# Mutating a minibinder against ester cyclase

Our target is ester cyclase: MRMKNVKTMLASLALLCLVSCTDKSAKAVIEEQGKAESVQQAETLDAFYRRYIAAANARDLDAIAGMVSDDVIINGVKKKKEDSVGGFQYILDAVPDYEWKIEDLFTDGERIACRLTDTGTPTKTFLGNEPTGASISITEFASYRVRNGKFIEMWYLIDAAQVKEQLKK

Our starting minibinder is: SERLRRRLRALRRRADRLPPSVSSAQAREILAFFEVFARRAGGDEELLVRLAEQLVDALISEGVPGARPVIARIVEIVEERIR

Backbone model:
Amino acid sequence: MRMKNVKTMLASLALLCLVSCTDKSAKAVIEEQGKAESVQQAETLDAFYRRYIAAANARDLDAIAGMVSDDVIINGVKKKKEDSVGGFQYILDAVPDYEWKIEDLFTDGERIACRLTDTGTPTKTFLGNEPTGASISITEFASYRVRNGKFIEMWYLIDAAQVKEQLKK
Amino acid sequence: SERLRRRLRALRRRADRLPPSVSSAQAREILAFFEVFARRAGGDEELLVRLAEQLVDALISEGVPGARPVIARIVEIVEERIR
């Protein structure tokens, strides 16, 4: 009962909580170019997403919460930003060394499409699998829509069978 | 590219083993996501086939509703690109 409910809810939420990053230099570089009018330049979706991933890897849940709309659609379901933040909390509790790495990142209008590699060593039950001391390295696909500087829609897909298979060892 | 086409045929066979279904909002969004990747991957056929394989694995293992027609469409897109 509790694991099934957590697994179902967190499969929706956990898959939304994903990032690696290092994105301070983009703004400095822009300011350094003689096109100083870019001082008011809006953040690109690429930079926005890399900042989101950096916040996740830094465990900066407040920064993450500030990037998600109060009302957000997650895998087709109307949710609140607290549901997205809760997914991060679940992941980091079960897999304290969880790390998100962007492998491919594309943007098109207000959409973001990303493939990530997620790694970590579970210390508690994760996605229905008991810890074994083994580490996981899994592929995640994520898609988003962004408006007014916040995620309004999040879609994600993880192959949970990779977790089960890798934890058999 | 014969090896790549063989991998695509394997994906089609996996889809054929799924029950017939209509697509869902989640499955259609995943297809839209793959279409973005296909447009932006350039000519890297190996990358595109690998992405398709990973998506198909996830669609099946997660039991995404309506996965069968989406997998079929993903395979068609990749076949068009590598031909």

Every structure and every change in binding we discuss is computed, not measured.

## Arg40Lys

For this binder, Arg40Lys is predicted to be about binding-neutral. The binder's Arg40, on helix 2, rests against the target's Phe106, hydrogen-bonds to the Thr107 backbone and forms a salt bridge with Asp108. Lysine keeps only the Phe106 contact, so those polar links seem to add little here. The starting design remains our template, the best design so far.

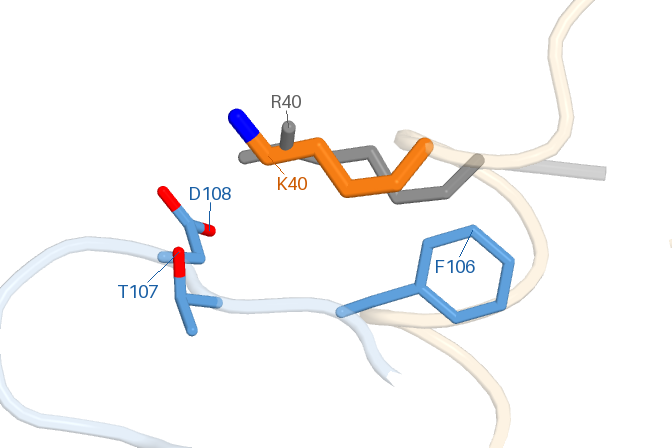
Arg40Lys beside target Phe106, Thr107 and Asp108, with the old side chain gray, the new one orange and target residues blue. Each close-up shows one of several predicted models, with close polar atoms joined by dashes; the text counts only contacts that most of the models share.

## Phe37Leu, Ala58Gly and Val64Ala

Introduce Phe37Leu, Ala58Gly and Val64Ala, and what you get is a steep decline in predicted binding. All three trim side chains. Phe37 lies against the target's Asp104, Phe106 and Arg115, Ala58 meets its Leu157 and Asp159, and Val64 grazes Leu157. The variant cannot be placed reliably, so lost packing is only a plausible explanation.

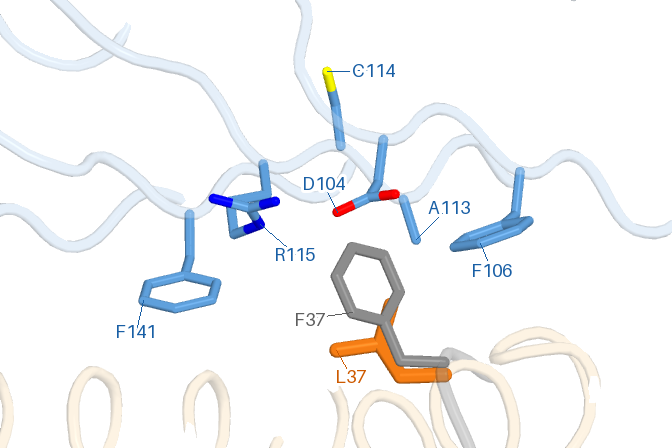
Phe37Leu, laid onto the template's pose, near target Asp104, Phe106 and Arg115.

## Glu29Lys, Asp57Asn and Glu62Tyr

Scoring Glu29Lys, Asp57Asn and Glu62Tyr suggests much poorer binding to the target. Glu29 pairs with the target's Arg111, which lysine might repel. But Asp57, near target Asp159, and Glu62, bonded to the target's Ala160 backbone, change too. Without a dependable model of the complex, we cannot divide the blame.

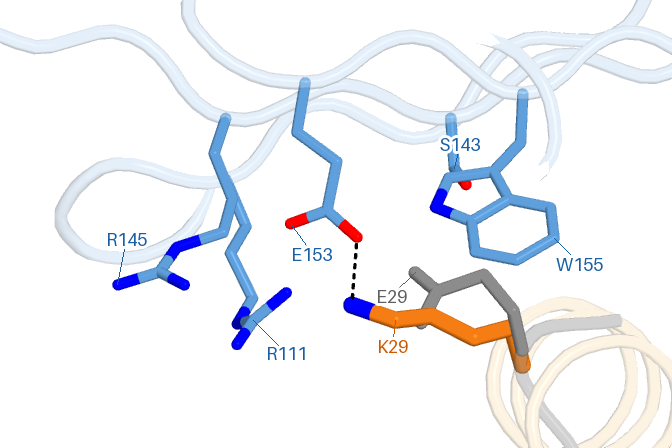
Glu29Lys near target Arg111, Ser143, Glu153 and Trp155.

## Gln26Met

Incorporating Gln26Met is expected to boost affinity. On helix 2, glutamine touches the target's Trp155, while methionine reaches both Trp155 and Leu157. A flexible, nonpolar side chain probably suits that hydrophobic pair better than an amide does. The binder's Val36 also picks up target Asp108. This variant becomes the template.

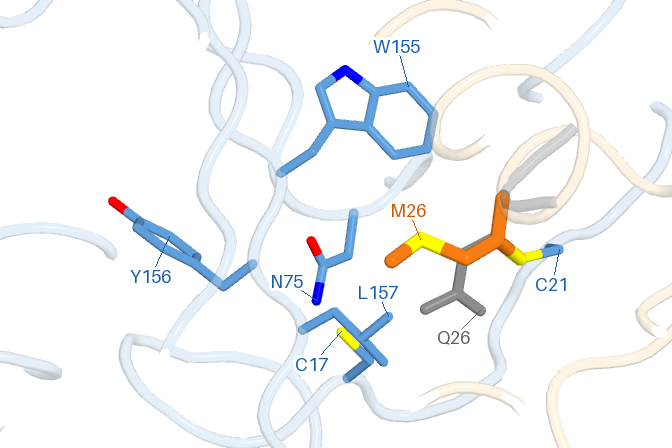
Gln26Met near target Asn75, Trp155 and Leu157, with the old binder laid onto the new pose.

## Arg40Lys alongside Met26

For this binder, Arg40Lys now helps predicted binding, and we keep it. Lysine again gives up the hydrogen bond and salt bridge, but this time leans on the target's Asp108 as well as Phe106. That hardly explains the gain. Notice, though, that the same mutation can fare differently on a different template.

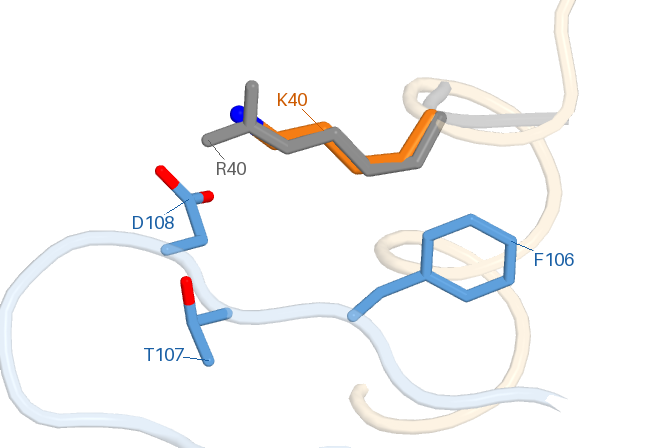
Arg40Lys beside target Phe106, Thr107 and Asp108.

## Gln54Asn, Leu55Trp and Ser61Ile

Introduce Gln54Asn, Leu55Trp and Ser61Ile, and modelled binding falls sharply, with no trustworthy placement on the target. In the template's helix 3, Gln54 and Leu55 sit against target Phe141, and Ser61 hydrogen-bonds to Asp159 and the Ala161 backbone. Isoleucine lacks serine's hydroxyl, and tryptophan may be too bulky, but neither effect is isolated.

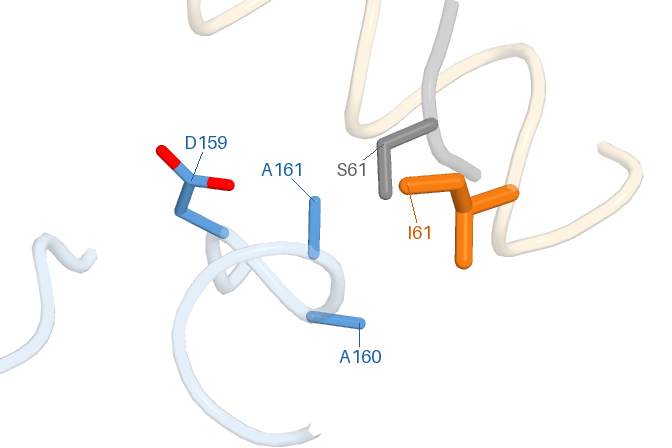
Ser61Ile beside target Asp159, Ala160 and Ala161.

## Ala25Pro, Ala32Arg and Val36Ile

Scoring Ala25Pro, Ala32Arg and Val36Ile suggests better binding, so all three helix 2 mutations join the template. Pro25 keeps alanine's contact with target Trp155. Arg32 lies along the target's Arg111 despite their like charges, and Ile36 spans its Asp108, Arg111 and Ala113. Fuller packing may outweigh the repulsion, though the credit belongs to the group.

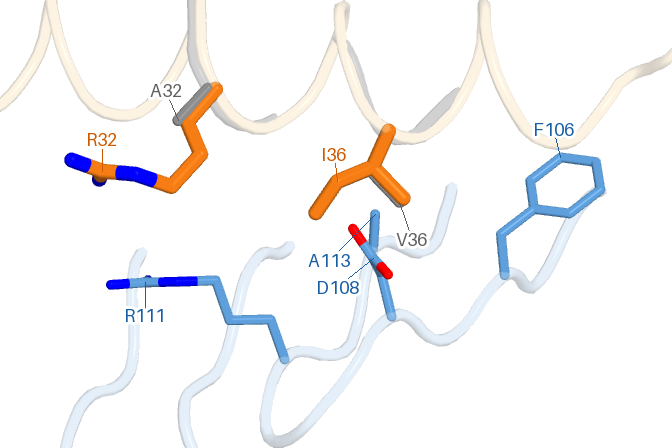
Val36Ile and Ala32Arg near target Asp108, Arg111 and Ala113, with the old binder laid onto the new pose.

## Gln54Asp

Incorporating Gln54Asp is predicted to leave affinity about where it is. Aspartate touches the target's Phe141 as glutamine does, and its new charge finds no salt bridge. The binder's Phe37 loses contact with target Cys114, apparently at little cost. The template keeps glutamine.

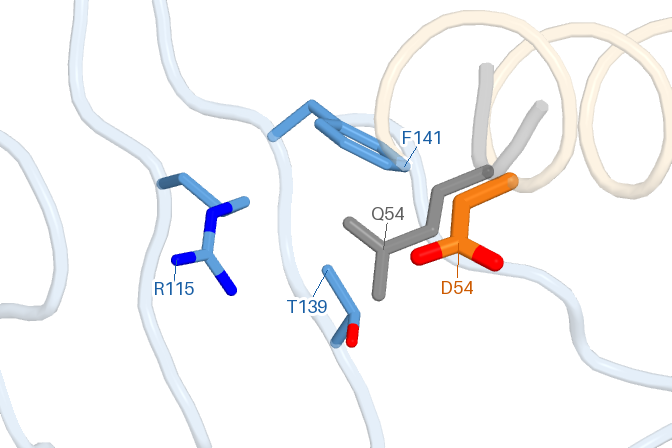
Gln54Asp near target Arg115, Thr139 and Phe141.

## Val64Phe

For this binder, Val64Phe severely hinders predicted binding. Valine, in a binder loop, only brushes the target's Leu157, whereas phenylalanine settles against it. So we have more contact and a worse result, which the contacts don't explain. Perhaps the loop cannot comfortably house the ring.

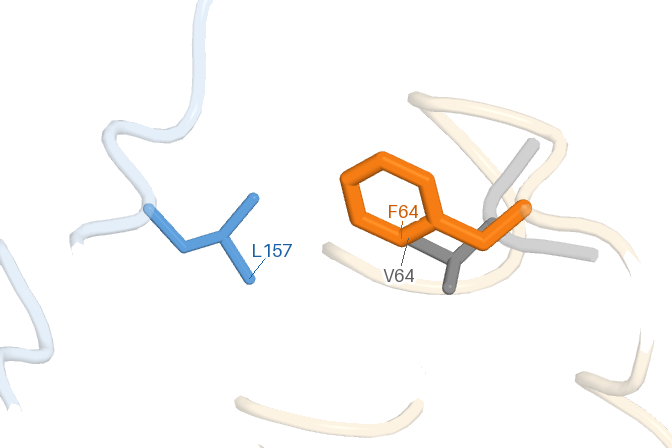
Val64Phe beside target Leu157.

## Ala41Val, Gln54Val and Glu62Arg

Introduce Ala41Val, Gln54Val and Glu62Arg, and you get a large drop in computed binding. Val41 makes no lasting contact, while Val54 touches target Thr139 and Phe141. Arg62 keeps target Leu157 but loses glutamate's other contacts, including the hydrogen bond to the Ala160 backbone. The binder's Glu29 also loses its bond to Ser143. Those losses could well contribute.

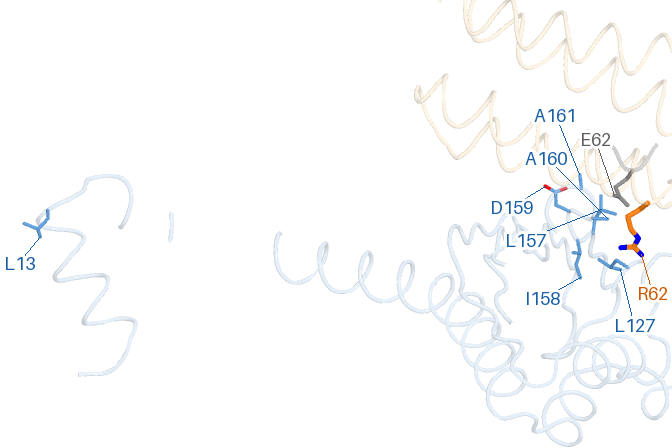
Glu62Arg near target Leu157, Ile158, Asp159 and Ala160.

## Phe33Met

Scoring Phe33Met suggests better binding to the target, and we carry it forward. From the middle of helix 2, methionine covers the target's strand residues Ala113, Phe141, Ala142 and Ser143, giving up only Cys114. Meanwhile the binder's Phe37 trades target Asp104 for Phe141. A flexible chain may fit this surface better than a rigid ring, and let its neighbour settle.

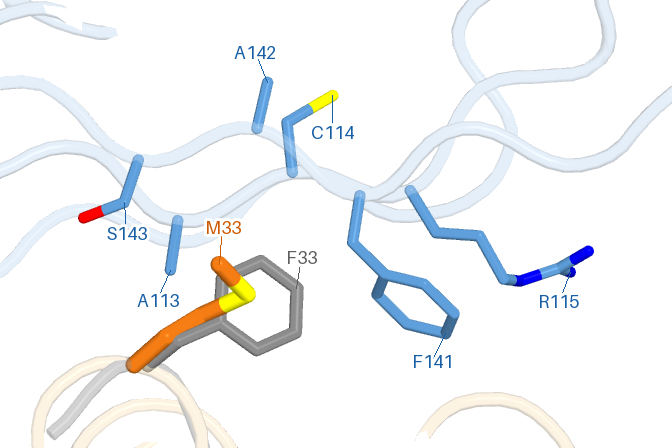
Phe33Met near target Ala113, Cys114, Phe141 and Ser143.

## Ile30Ser, Arg50Ser and Gln54Asp

Incorporating Ile30Ser, Arg50Ser and Gln54Asp is expected to raise affinity, and all three enter the template. Ser30 largely lets go of target Leu157, which the binder's Met26 now touches again. Where Arg50 has no stable contact, Ser50 hydrogen-bonds to the target's Arg115, and Asp54 turns glutamine's hydrogen bond with that arginine into a salt bridge.

Remember that Gln54Asp alone is neutral on an earlier template. Removing the binder's nearby positive charge may free aspartate to pair with Arg115, but that is an inference.

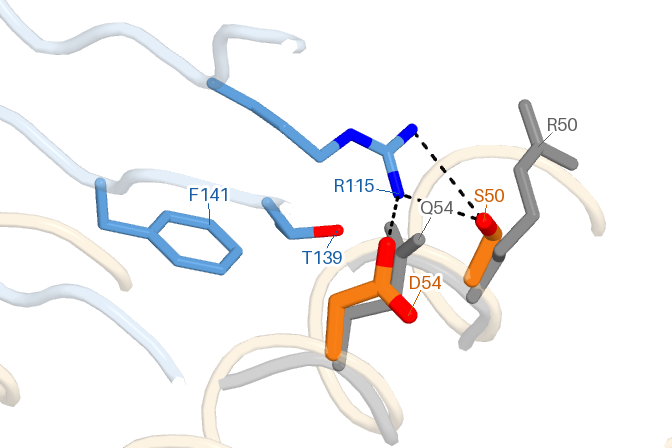
Gln54Asp and Arg50Ser near target Arg115, Thr139 and Phe141.

## Arg39Lys

For this binder, Arg39Lys is essentially neutral in the prediction. Lysine preserves the salt bridge from helix 2 to the target's Asp108 and adds some packing there. Either positive side chain seems to serve, and the template retains arginine.

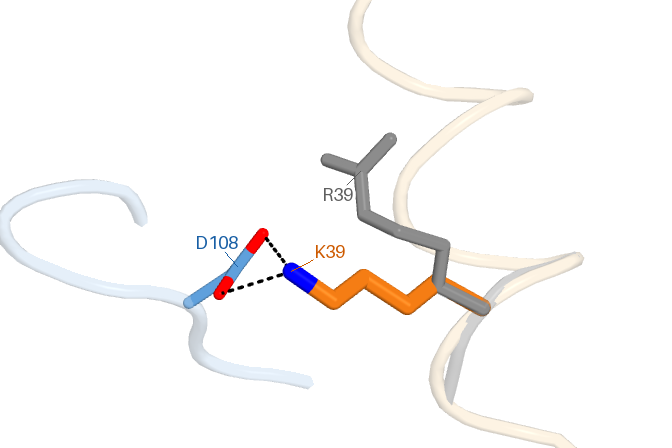
Arg39Lys beside target Asp108.

## Arg5Tyr, Leu51Ile and Glu76Asp

Introduce Arg5Tyr, Leu51Ile and Glu76Asp, and you get no real shift in predicted binding. Positions 5 and 76, on helices 1 and 4, make no consistent contact with the target. Ile51 stays against target Arg115 and exchanges Phe106 for Phe141, plausibly an even trade. The template stands.

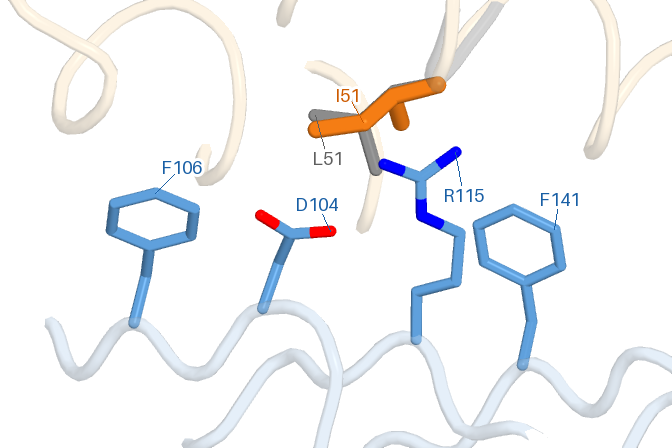
Leu51Ile near target Phe106, Arg115 and Phe141, with the old binder laid onto the new pose.

## Leu55Phe

Scoring Leu55Phe suggests far poorer binding. The ring keeps target Phe141 and adds Leu157, but look at the binder's helix 2: among other shifts, Met33 loses target Ala113 and Ile36 loses Asp108. Extra bulk on helix 3 may disturb how its neighbour sits, which would also fit the variant containing Leu55Trp.

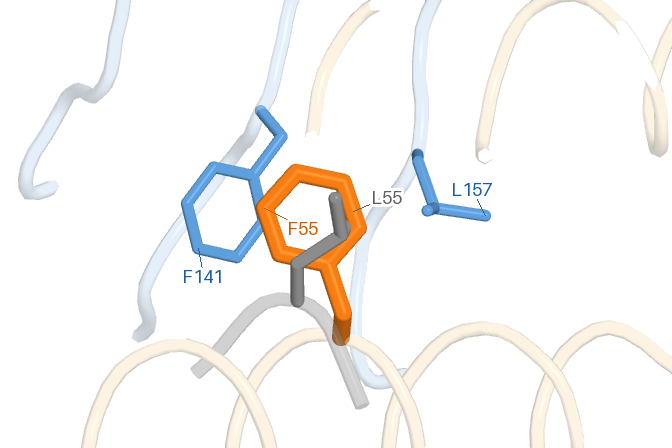
Leu55Phe beside target Phe141 and Leu157.

## Ser30Thr

Incorporating Ser30Thr is not expected to alter affinity appreciably. Both small side chains merely skim the target's Leu157, so the extra methyl seems to offer little. The binder's Ser61 loses its bond to the target's Ala161 backbone without evident penalty. We stay with serine.

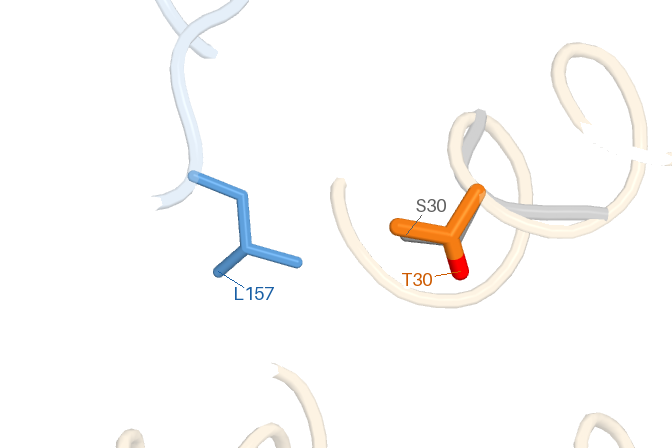
Ser30Thr beside target Leu157.

## Met26Ile, Leu51His and Leu55Ala

For this binder, combining Met26Ile, Leu51His and Leu55Ala greatly hinders modelled binding. Each gives up hydrophobic contact: Ile26 no longer reaches target Leu157, His51 loses Phe106, and Ala55 scarcely meets Phe141. Thinner packing is a likely cause, although we cannot say which loss matters most.

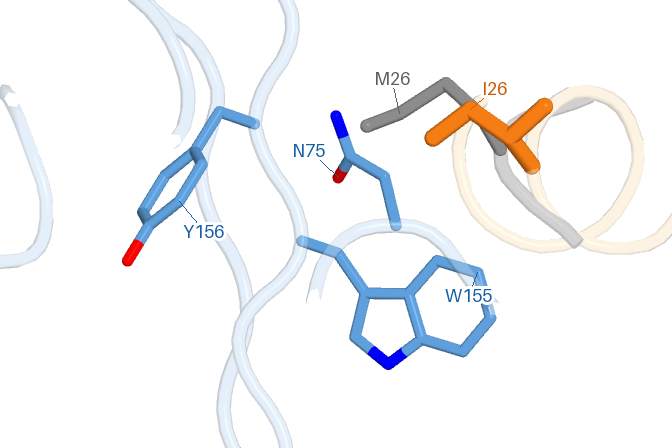
Met26Ile near target Asn75, Trp155 and Tyr156, with the old binder laid onto the new pose.

## Ala41Val, Leu51Trp and Asp54Tyr

Introduce Ala41Val, Leu51Trp and Asp54Tyr, and what you get is a major decline in predicted binding. Val41 loosens from target Phe106, while Trp51 gains a hydrogen bond to target Asp104. Tyr54 cannot keep the salt bridge to Arg115, and the binder's Ser50 loses its backbone bond to that residue. Two large rings may disrupt this polar cluster, and the template stays as it is.

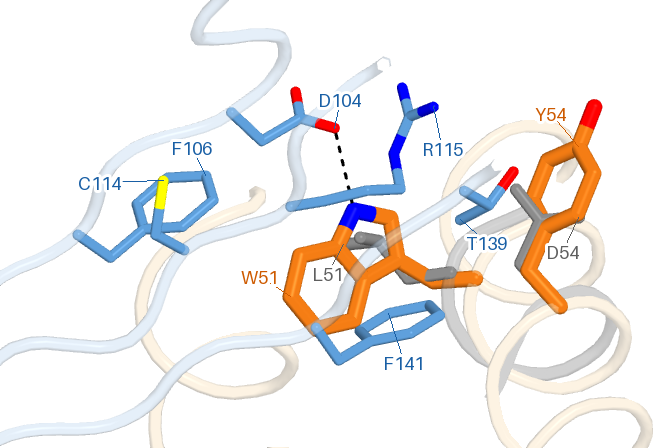
Leu51Trp and Asp54Tyr near target Asp104, Phe106, Arg115 and Phe141.

## What this target wants

Our best design is the template established by Ile30Ser, Arg50Ser and Gln54Asp, which also carries Ala25Pro, Gln26Met, Ala32Arg, Phe33Met, Val36Ile and Arg40Lys. It is predicted to bind far better than the start, through a confidently modelled interface.

Here is its sequence: SERLRRRLRALRRRADRLPPSVSSPMARESLRMFEIFARKAGGDEELLVSLAEDLVDALISEGVPGARPVIARIVEIVEERIR

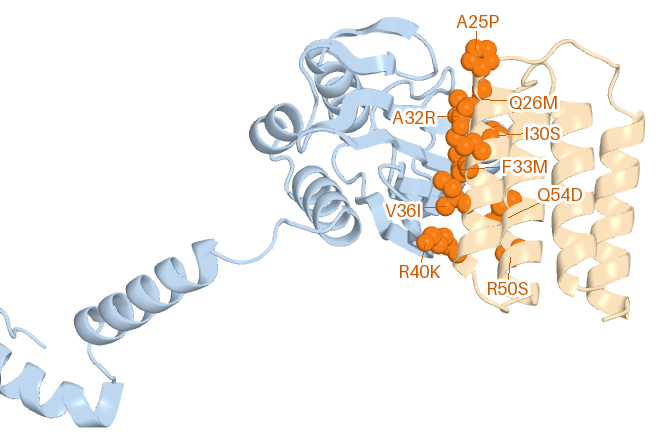
The final complex, with the target pale blue, the binder pale orange and side chains that differ from the start as orange spheres.

The predictions favor two helices laid against the target's strands. On helix 2, they favor flexible, nonpolar methionines, at 26 against target Trp155 and Leu157, and at 33 against Ala113 and Phe141. The binder's Ile36 and Phe37 extend that surface, and helix 3 contributes medium-sized aliphatic side chains at 51 and 55.

Around this core, the favored design pairs charges: binder Glu29 with target Arg111, positive residues at 39 and 40 with Asp108, and Asp54, supported by Ser50, with Arg115. The binder's Ser61 and Glu62 supply hydrogen bonds around target Asp159 and Ala160.

What should you avoid? The predictions argue most directly against phenylalanine at 55 or 64. Less certainly, since those mutations come in groups, they argue against thinning the hydrophobic core, reversing the charge at 29 or 62, and putting large rings at 51 and 54. An added contact does not guarantee better predicted binding, so judge each mutation together with its neighbours.